Biochemist: The target is a ferritin/DPS domain-containing protein from Eubacteriales.

Target sequence: MTFEEKIKALNDLAIAWYSTSQADAIHEAIFRGQGLGKFADHCKEEAEEELEEAKKCTARVIALGGKPEYGFIPQEIHNDPKELLERWYKEFTEGGIASMNQLACSLADDAITRKMVEEFVAGEEGHCAWVAKHLAIIEKLGYDNYLLEMMDI

Starting nanobody sequence: DVQLVESGGGLVQPGGSLRLSCAASGFTFDYGNMGWFRQAPGKEREFIGTISWYGRSAWYAVSEKGRFTISRDNSKNTLYLQMNSLRPEDTAVYYCARSGGYRFPFFFEYWGQGTLVTVSS

Predicted starting complex, target first:
């Protein structure tokens, strides 16, 4: 990748993950307000991890001598855990993780940025596994029983 | 609803140039990355490149670098692919795509129906 291509890719990731961090903080509040505290705890963890990953992208832009960019990508806010799980699963499995792997491959000449992106791929795969497990549990137990298990009231 | 309509495909001689257009509509937000893909007969869909919503630098597949240029006019909601030094192996259906993924800016959710480019003498 050229210098400009790399800086734009890192800024695009940062803007996306700053945006999803805010959305997942909102999801935490929504689901905690519904009494689904175990599901809300996961949203909190996601929001914190996404913010940290966004910061790493911005720090790398600066380390490379690029200009960090401010932006926001509007997010869908879901009031239903199953809808959110299904949206996440779609993004992970229908090209999202694969797109990150392709970015890592394009960074063959920058080991530090490539390693950072490879660590992101590993993290996203872990999140995908968590989502897949929860969707499987919903299928096995039924959604009402799943929601009962996610309560903390 | 997001809709993407490609145009500008056709028959072109080897070594020639062609500019494809993608008219986008149904956008409530100007924040999606856009990209170009192609699919040759009997082959899997191949990534050409992507351009950020900022309309500046594009990221290209290594194999296509130097011959193809992606540009974007946000005021017209239009994406362009300038193709130069065309070869018979560039014969394919060319697709415009837009990111709809909120987590992955390089994940493309919305697709046009494609426009055929034939490179033949």
């Amino acid at each position: 990748m050229t210098f400009e291509e790399k800086i734009k890719a890192l800024n695009d990731l940062a803007i996306a993950w700053y945006s999803t961090s805010q959305a997942d903080a909102i999801h935490e509040a929504i689901f905690r307000g519904q009494g689904l505290g175990k599901f809300a705890d996961h949203c909190k963890e996601e929001a914190e991890e996404e913010l940290e990953e966004a910061k790493k992208c911005t720090a790398r832009v600066i380390a490379l001598g690029g200009k960090p960019e401010y932006g926001f990508i509007p997010q869908e806010i879901h009031n239903d855990p199953k809808e959110l799980l299904e949206r996440w699963y779609k993004e992970f499995t229908e090209g999202g993780i694969a797109s990150m792997n392709q970015l890592a491959c394009s960074l063959a000449d920058d080991a530090i940025t490539r390693k950072m992106v490879e660590e992101f791929v590993a993290g996203e795969e872990g999140h995908c596994a968590w989502v897949a497990k929860h969707l499987a549990i919903i299928e096995k137990l039924g959604y009402d029983n799943y929601l009962l298990e996610m309560m903390d009231i | 609803d997001v809709q993407l309509v490609e145009s500008g495909g056709g028959l072109v001689q080897p070594g020639g140039s062609l500019r494809l257009s993608c008219a986008a509509s149904g956008f409530t937000f100007d924040y999606g990355n856009m990209g170009w893909f192609r699919q040759a007969p009997g082959k899997e869909r191949e990534f050409i490149g992507t351009i950020s919503w900022y309309g500046r630098s594009a990221w290209y597949a290594v194999s296509e670098k130097g011959r193809f240029t992606i540009s974007r006019d946000n005021s017209k909601n239009t994406l362009y692919l300038q193709m130069n030094s065309l070869r018979p192996e560039d014969t394919a259906v060319y697709y415009c795509a837009r990111s709809g993924g909120y987590r992955f800016p390089f994940f493309f959710e919305y697709w046009g129906q494609g426009t055929l480019v034939t490179v033949s003498s």

Structural biologist: Every structure and outcome here comes from comparing computed predictions, and none is measured.

Biochemist: Numbering each chain sequentially, the first mutant makes the binder edits G101A and F104M in CDR3. G101 grazes target R87 and E91, while F104 sits against E91, F92, G96, M100 and E124. Does this mutant enhance binding?

Structural biologist: No, it reduces predicted binding, so the starting design remains our template. The mutant has no reliable placement on the target, leaving its contacts, and each edit's share of the loss, unknown.

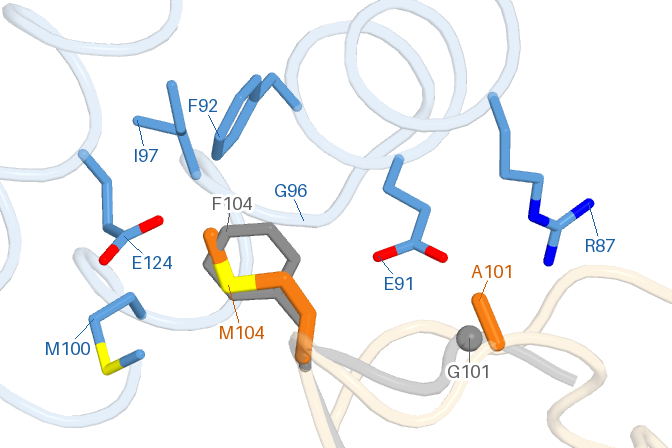
G101A and F104M near target R87, E91, F92 and M100, with old side chains gray, new ones orange and target residues blue. Throughout, dashed lines are the polar contacts of just the one model drawn; some don't hold up in repeat predictions, and the text doesn't count them.

Biochemist: Next come G32Y, G55S, Y102G and F107Y. Neither glycine has a steady contact. Y102 rests on target P74, Q75, E76 and R87, with hydrogen bonds to E76 and E91, and F107 covers target E94 through G96. Mutant and template bind about equally: true or false?

Structural biologist: False; the mutant is predicted to bind better and becomes the template. Y32 reaches target P74, S55 stays free, Y107 keeps the same partners and G102 makes only glancing contacts. Glycine may help CDR3 settle, but no edit can be credited alone.

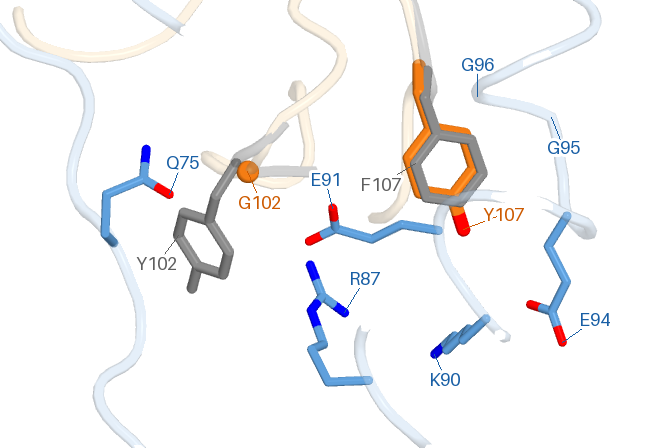
Y102G and F107Y near target Q75, R87, E91 and E94.

Biochemist: In CDR1, Y31 leans on target P74. What happens to binding with Y31R?

Structural biologist: It is predicted to rise, and R31 joins the template. The arginine only brushes target F72 and P74, so the contacts don't explain the gain.

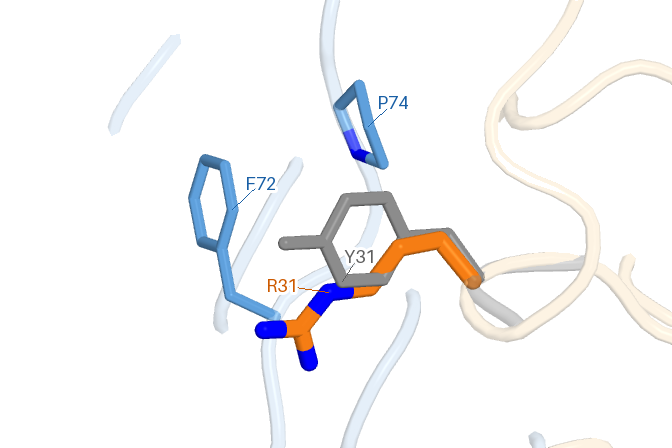
Y31R beside target F72 and P74.

Biochemist: Now W59K and R103Y. W59 lies against target M1, E5 and L103. R103 forms salt bridges with target E46, E50 and E124, touches F92, and makes backbone hydrogen bonds to W17 and E91. Does the pair enhance binding?

Structural biologist: No, it sharply reduces predicted binding, and no dependable pose emerges. Removing the positive charge among three glutamates is a plausible cause, though losing the tryptophan's broad surface could also matter.

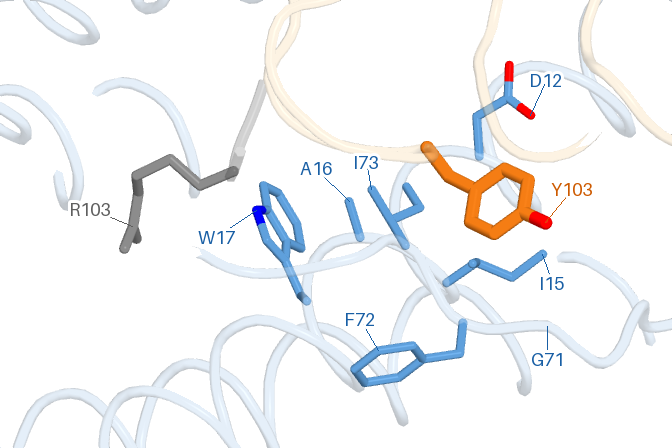
R103Y, with the mutant laid onto the template's pose, near target D12, I15, W17 and F72.

Biochemist: Take G100S and F106Y. G100 skims target R87, and F106 rests on target A9, D12 and L13. This mutant binds about as well as the template: true or false?

Structural biologist: False; modelled binding improves, and both edits carry forward. Y106 retains target A9 and D12 and adds a hydrogen bond to D12, while S100 grazes target R87 and E91. Binder Y32 loses target P74, and binder N33 loses its bond to D12. Pairing a hydroxyl with that carboxylate may help, although F106Y isn't isolated.

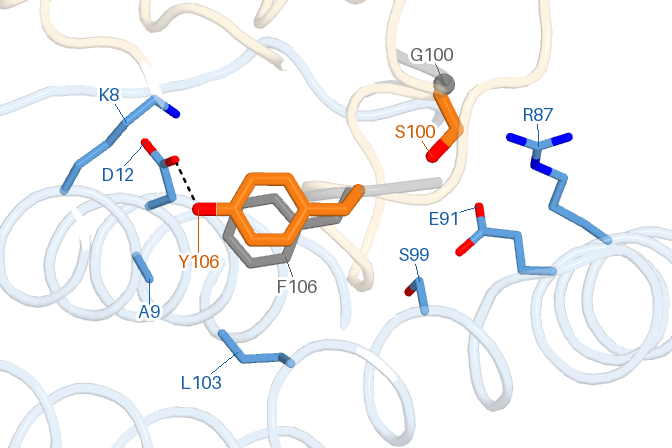
G100S and F106Y near target A9, D12, R87 and E91.

Biochemist: The backbone of binder G101 now hydrogen-bonds to target Q75. What happens with G101L?

Structural biologist: Predicted binding falls steeply, so glycine stays. Leucine keeps that bond and adds contact with target P74 and E76, while binder E109 stops packing against target K90. The loop may need glycine's small size or backbone freedom more than extra contact.

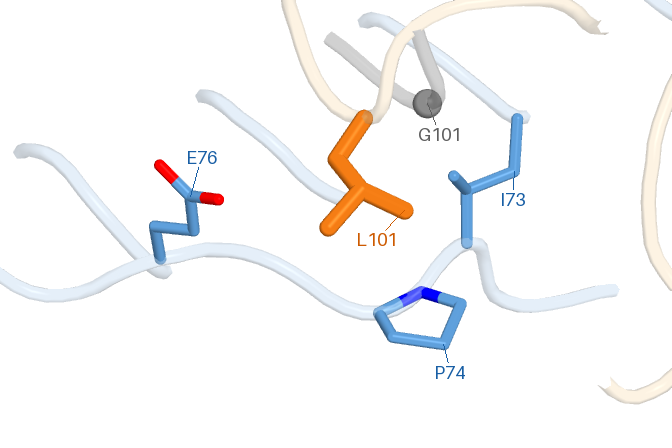
G101L beside target I73, P74 and E76.

Biochemist: Binder Y32 now touches target I73, and W53 in CDR2 touches target G71. Does Y32G with W53Y enhance binding?

Structural biologist: No, predicted binding is essentially unaltered, and the template stands. G32 has no steady partner, while Y53 meets target I73 and hydrogen-bonds to the F72 backbone. Either the edits offset each other or neither matters much.

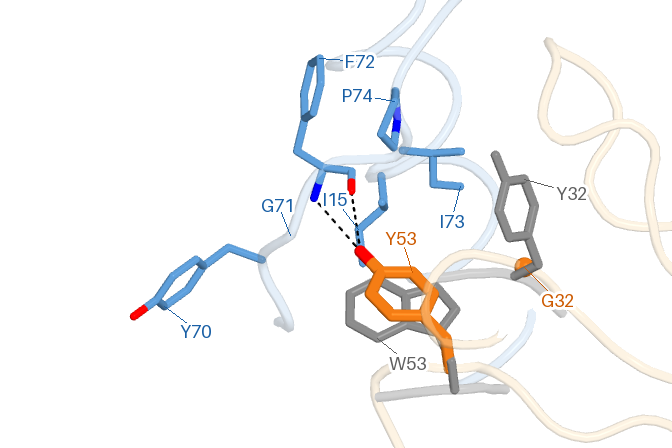
Y32G and W53Y near target G71, F72 and I73.

Biochemist: Consider Y32L, S52V, Y54R and Y107F. Y32 touches target I73. S52 and Y54 both hydrogen-bond to target K8 and D12, and Y54 also nestles against target N11, I15 and E69. Y107 covers target E91 and E94 through G96. Binding stays about equal: true or false?

Structural biologist: False; the mutant is predicted to bind worse and is dropped. F107 keeps its partners, but L32 only grazes target I73, V52 meets target K8 without hydrogen bonds, and R54 has no steady contact. Dismantling the CDR2 hydrogen bonds is a likely cost.

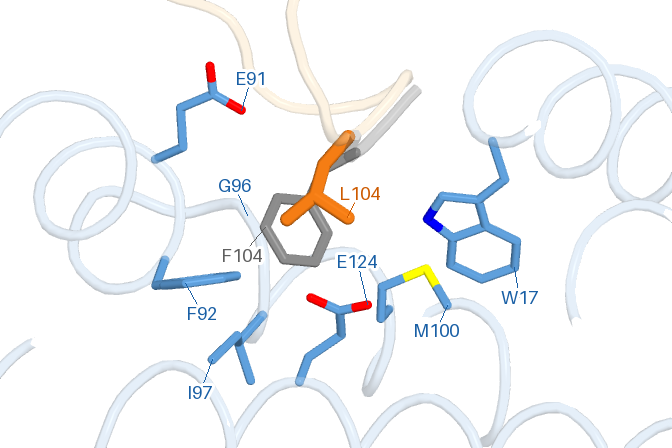
Y107F against target E91, E94, G95 and G96.

Biochemist: Binder R31 rests on target P74, and binder Y32 on target I73. What happens when R31Y and Y32G restore the starting residues?

Structural biologist: Binding is expected to stay put, and the template is kept. Y31 spreads over target F72, I73 and P74, perhaps making up for the contact that G32 lacks. Arginine's earlier advantage seems to depend on its surroundings.

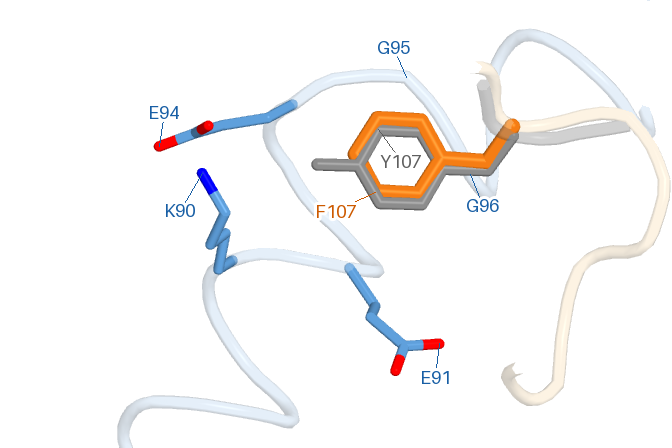

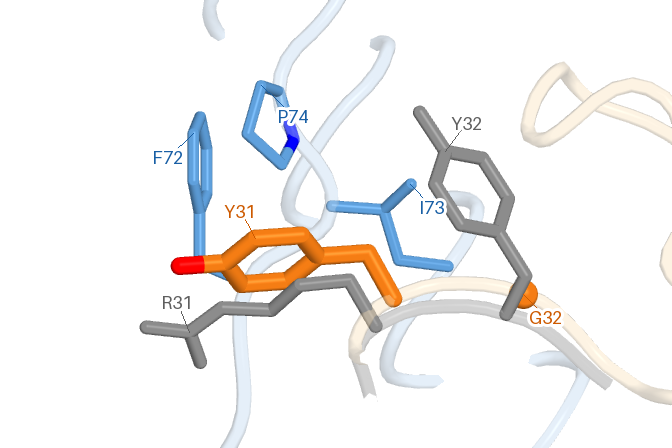

R31Y and Y32G beside target F72, I73 and P74.

Biochemist: Does W53Y alone, replacing the ring that touches target G71, enhance binding?

Structural biologist: No, computed binding is about the same, so W53 stays. Y53 contacts target I15 and I73, and both it and binder R31 hydrogen-bond to the target F72 backbone. Either ring appears adequate, and the added bonds bring no clear benefit.

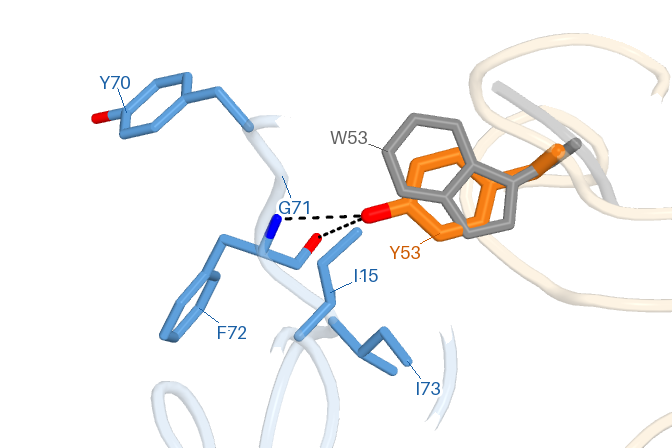
W53Y near target I15, G71, F72 and I73.

Biochemist: Next are N33R, S52W, A58Q and R103L. N33 brushes target D12, A58 brushes target E5 and K8, S52 bonds to target K8 and D12, and R103 bridges the three target glutamates. The mutant matches the template: true or false?

Structural biologist: False; it is predicted to bind far worse. L103 keeps the backbone bonds and meets target T20 and F92, but the salt bridges vanish. R33 gains one with target D12, W52 leans on target K8 and I73 without hydrogen bonds, and Q58 sits free. Binder Y54 also loses its bonds to the target backbone. Unpaired glutamates and a disturbed CDR2 could both contribute.

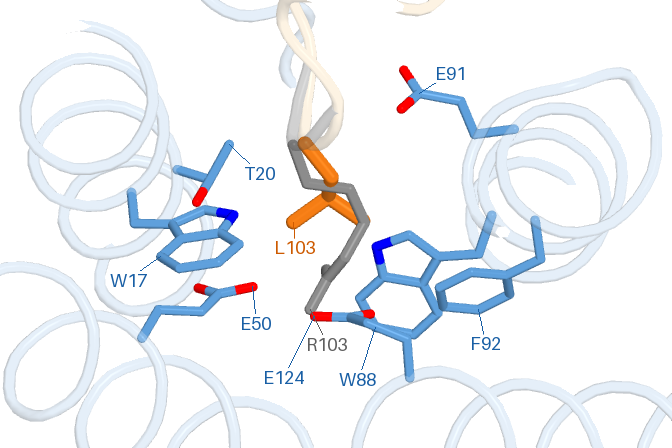
R103L among target T20, E50, F92 and E124.

Biochemist: What happens with Y54Q, R103H, F104Y and Y107Q? On the target, the old residues respectively hold the K8 and D12 patch, the glutamate cluster, the pocket around F92 and M100, and the stretch from E94 to G96.

Structural biologist: Predicted binding drops a long way, and no edit is kept. Q54 bonds to the target Y70 backbone instead. H103 hydrogen-bonds to target E50 and E91, Y104 to target E124, and Q107 to the target backbone at E91 and E94. Histidine is shorter than arginine and mostly neutral, so these bonds probably cannot replace the lost salt bridges, though all four edits are suspects.

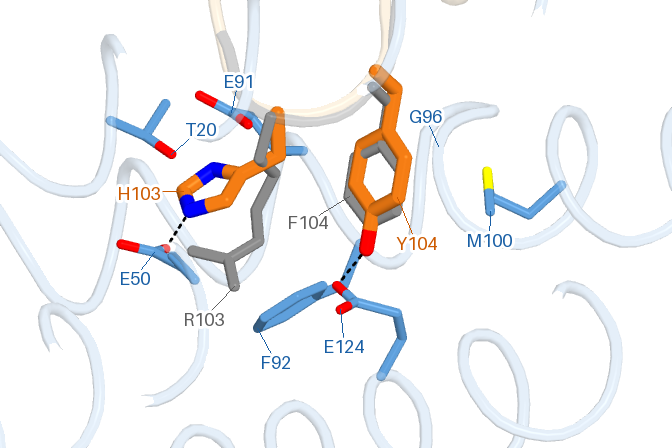
R103H and F104Y among target E50, E91, F92 and E124.

Biochemist: Binder A58 skims target E5 and K8, while F104 fits among target E91, F92, G96, I97, M100 and E124. Does A58R with F104L enhance binding?

Structural biologist: No, it greatly reduces modelled binding. R58 still only skims the same residues, while L104 loses target E91 and I97. Leucine probably fills the pocket less well than a flat ring. Every mutant replacing F104 fares worse, though each carries other edits too.

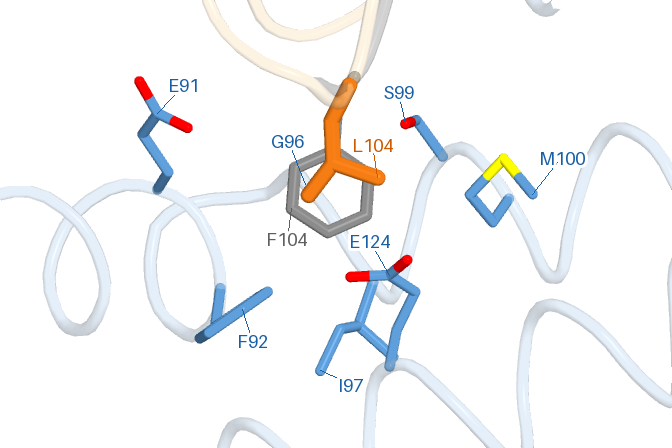
F104L among target E91, F92, I97 and M100.

Biochemist: Take Y32F, Y54W, G101L and Y107R. On the target, the old residues respectively engage I73, the K8 and D12 patch, Q75, and the surface from E91 to G96. Binding is about equal: true or false?

Structural biologist: False; predicted binding is far worse. F32 loses contact, W54 keeps only target E69, and binder S52 loses its hydrogen bonds. The L101 backbone bonds to target R87 instead, and binder R107 brings a like charge close to that same arginine. Repulsion may add to the harm G101L does alone.

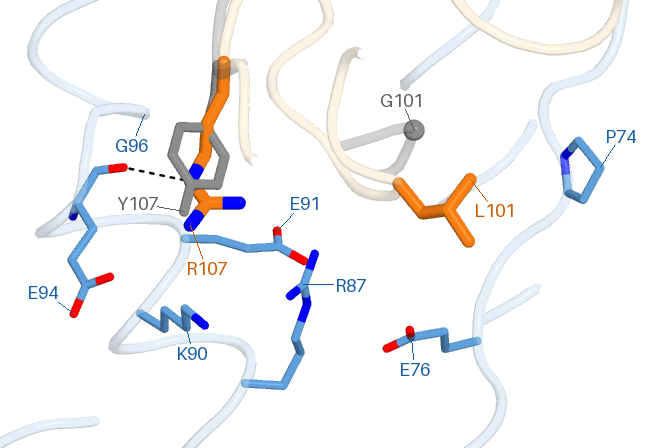
G101L and Y107R near target E76, R87, E91 and E94.

Biochemist: Which design is best overall?

Structural biologist: The template carrying Y31R, G32Y, G55S, G100S, Y102G, F106Y and F107Y. It is predicted to bind far better than the start, with moderate confidence in its interface.

Final sequence: DVQLVESGGGLVQPGGSLRLSCAASGFTFDRYNMGWFRQAPGKEREFIGTISWYSRSAWYAVSEKGRFTISRDNSKNTLYLQMNSLRPEDTAVYYCARSSGGRFPYYFEYWGQGTLVTVSS

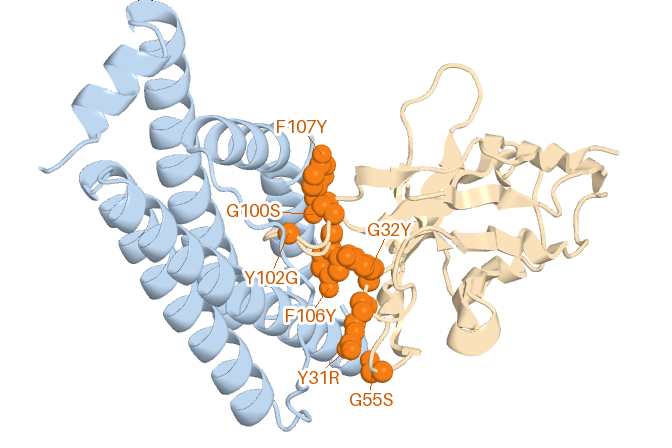
The final complex, with the target pale blue, the binder pale orange and side chains that differ from the start as orange spheres.

Biochemist: What does this target want from a binder?

Structural biologist: In CDR3, the predictions favor arginine at 103 for target E46, E50 and E124, phenylalanine at 104 for the pocket by target F92 and M100, and an aromatic ring at 107 over target G95 and G96. They favor hydroxyls around target D12, from binder S52, Y54 and Y106, and the best design retains W59 and has glycines at 101 and 102. Binder positions 31, 32 and 53 are more forgiving. The clearest thing to avoid is bulk at 101. Combined edits also argue against removing the charge at 103, replacing the ring at 104, breaking the CDR2 hydrogen bonds or placing positive charge beside target R87.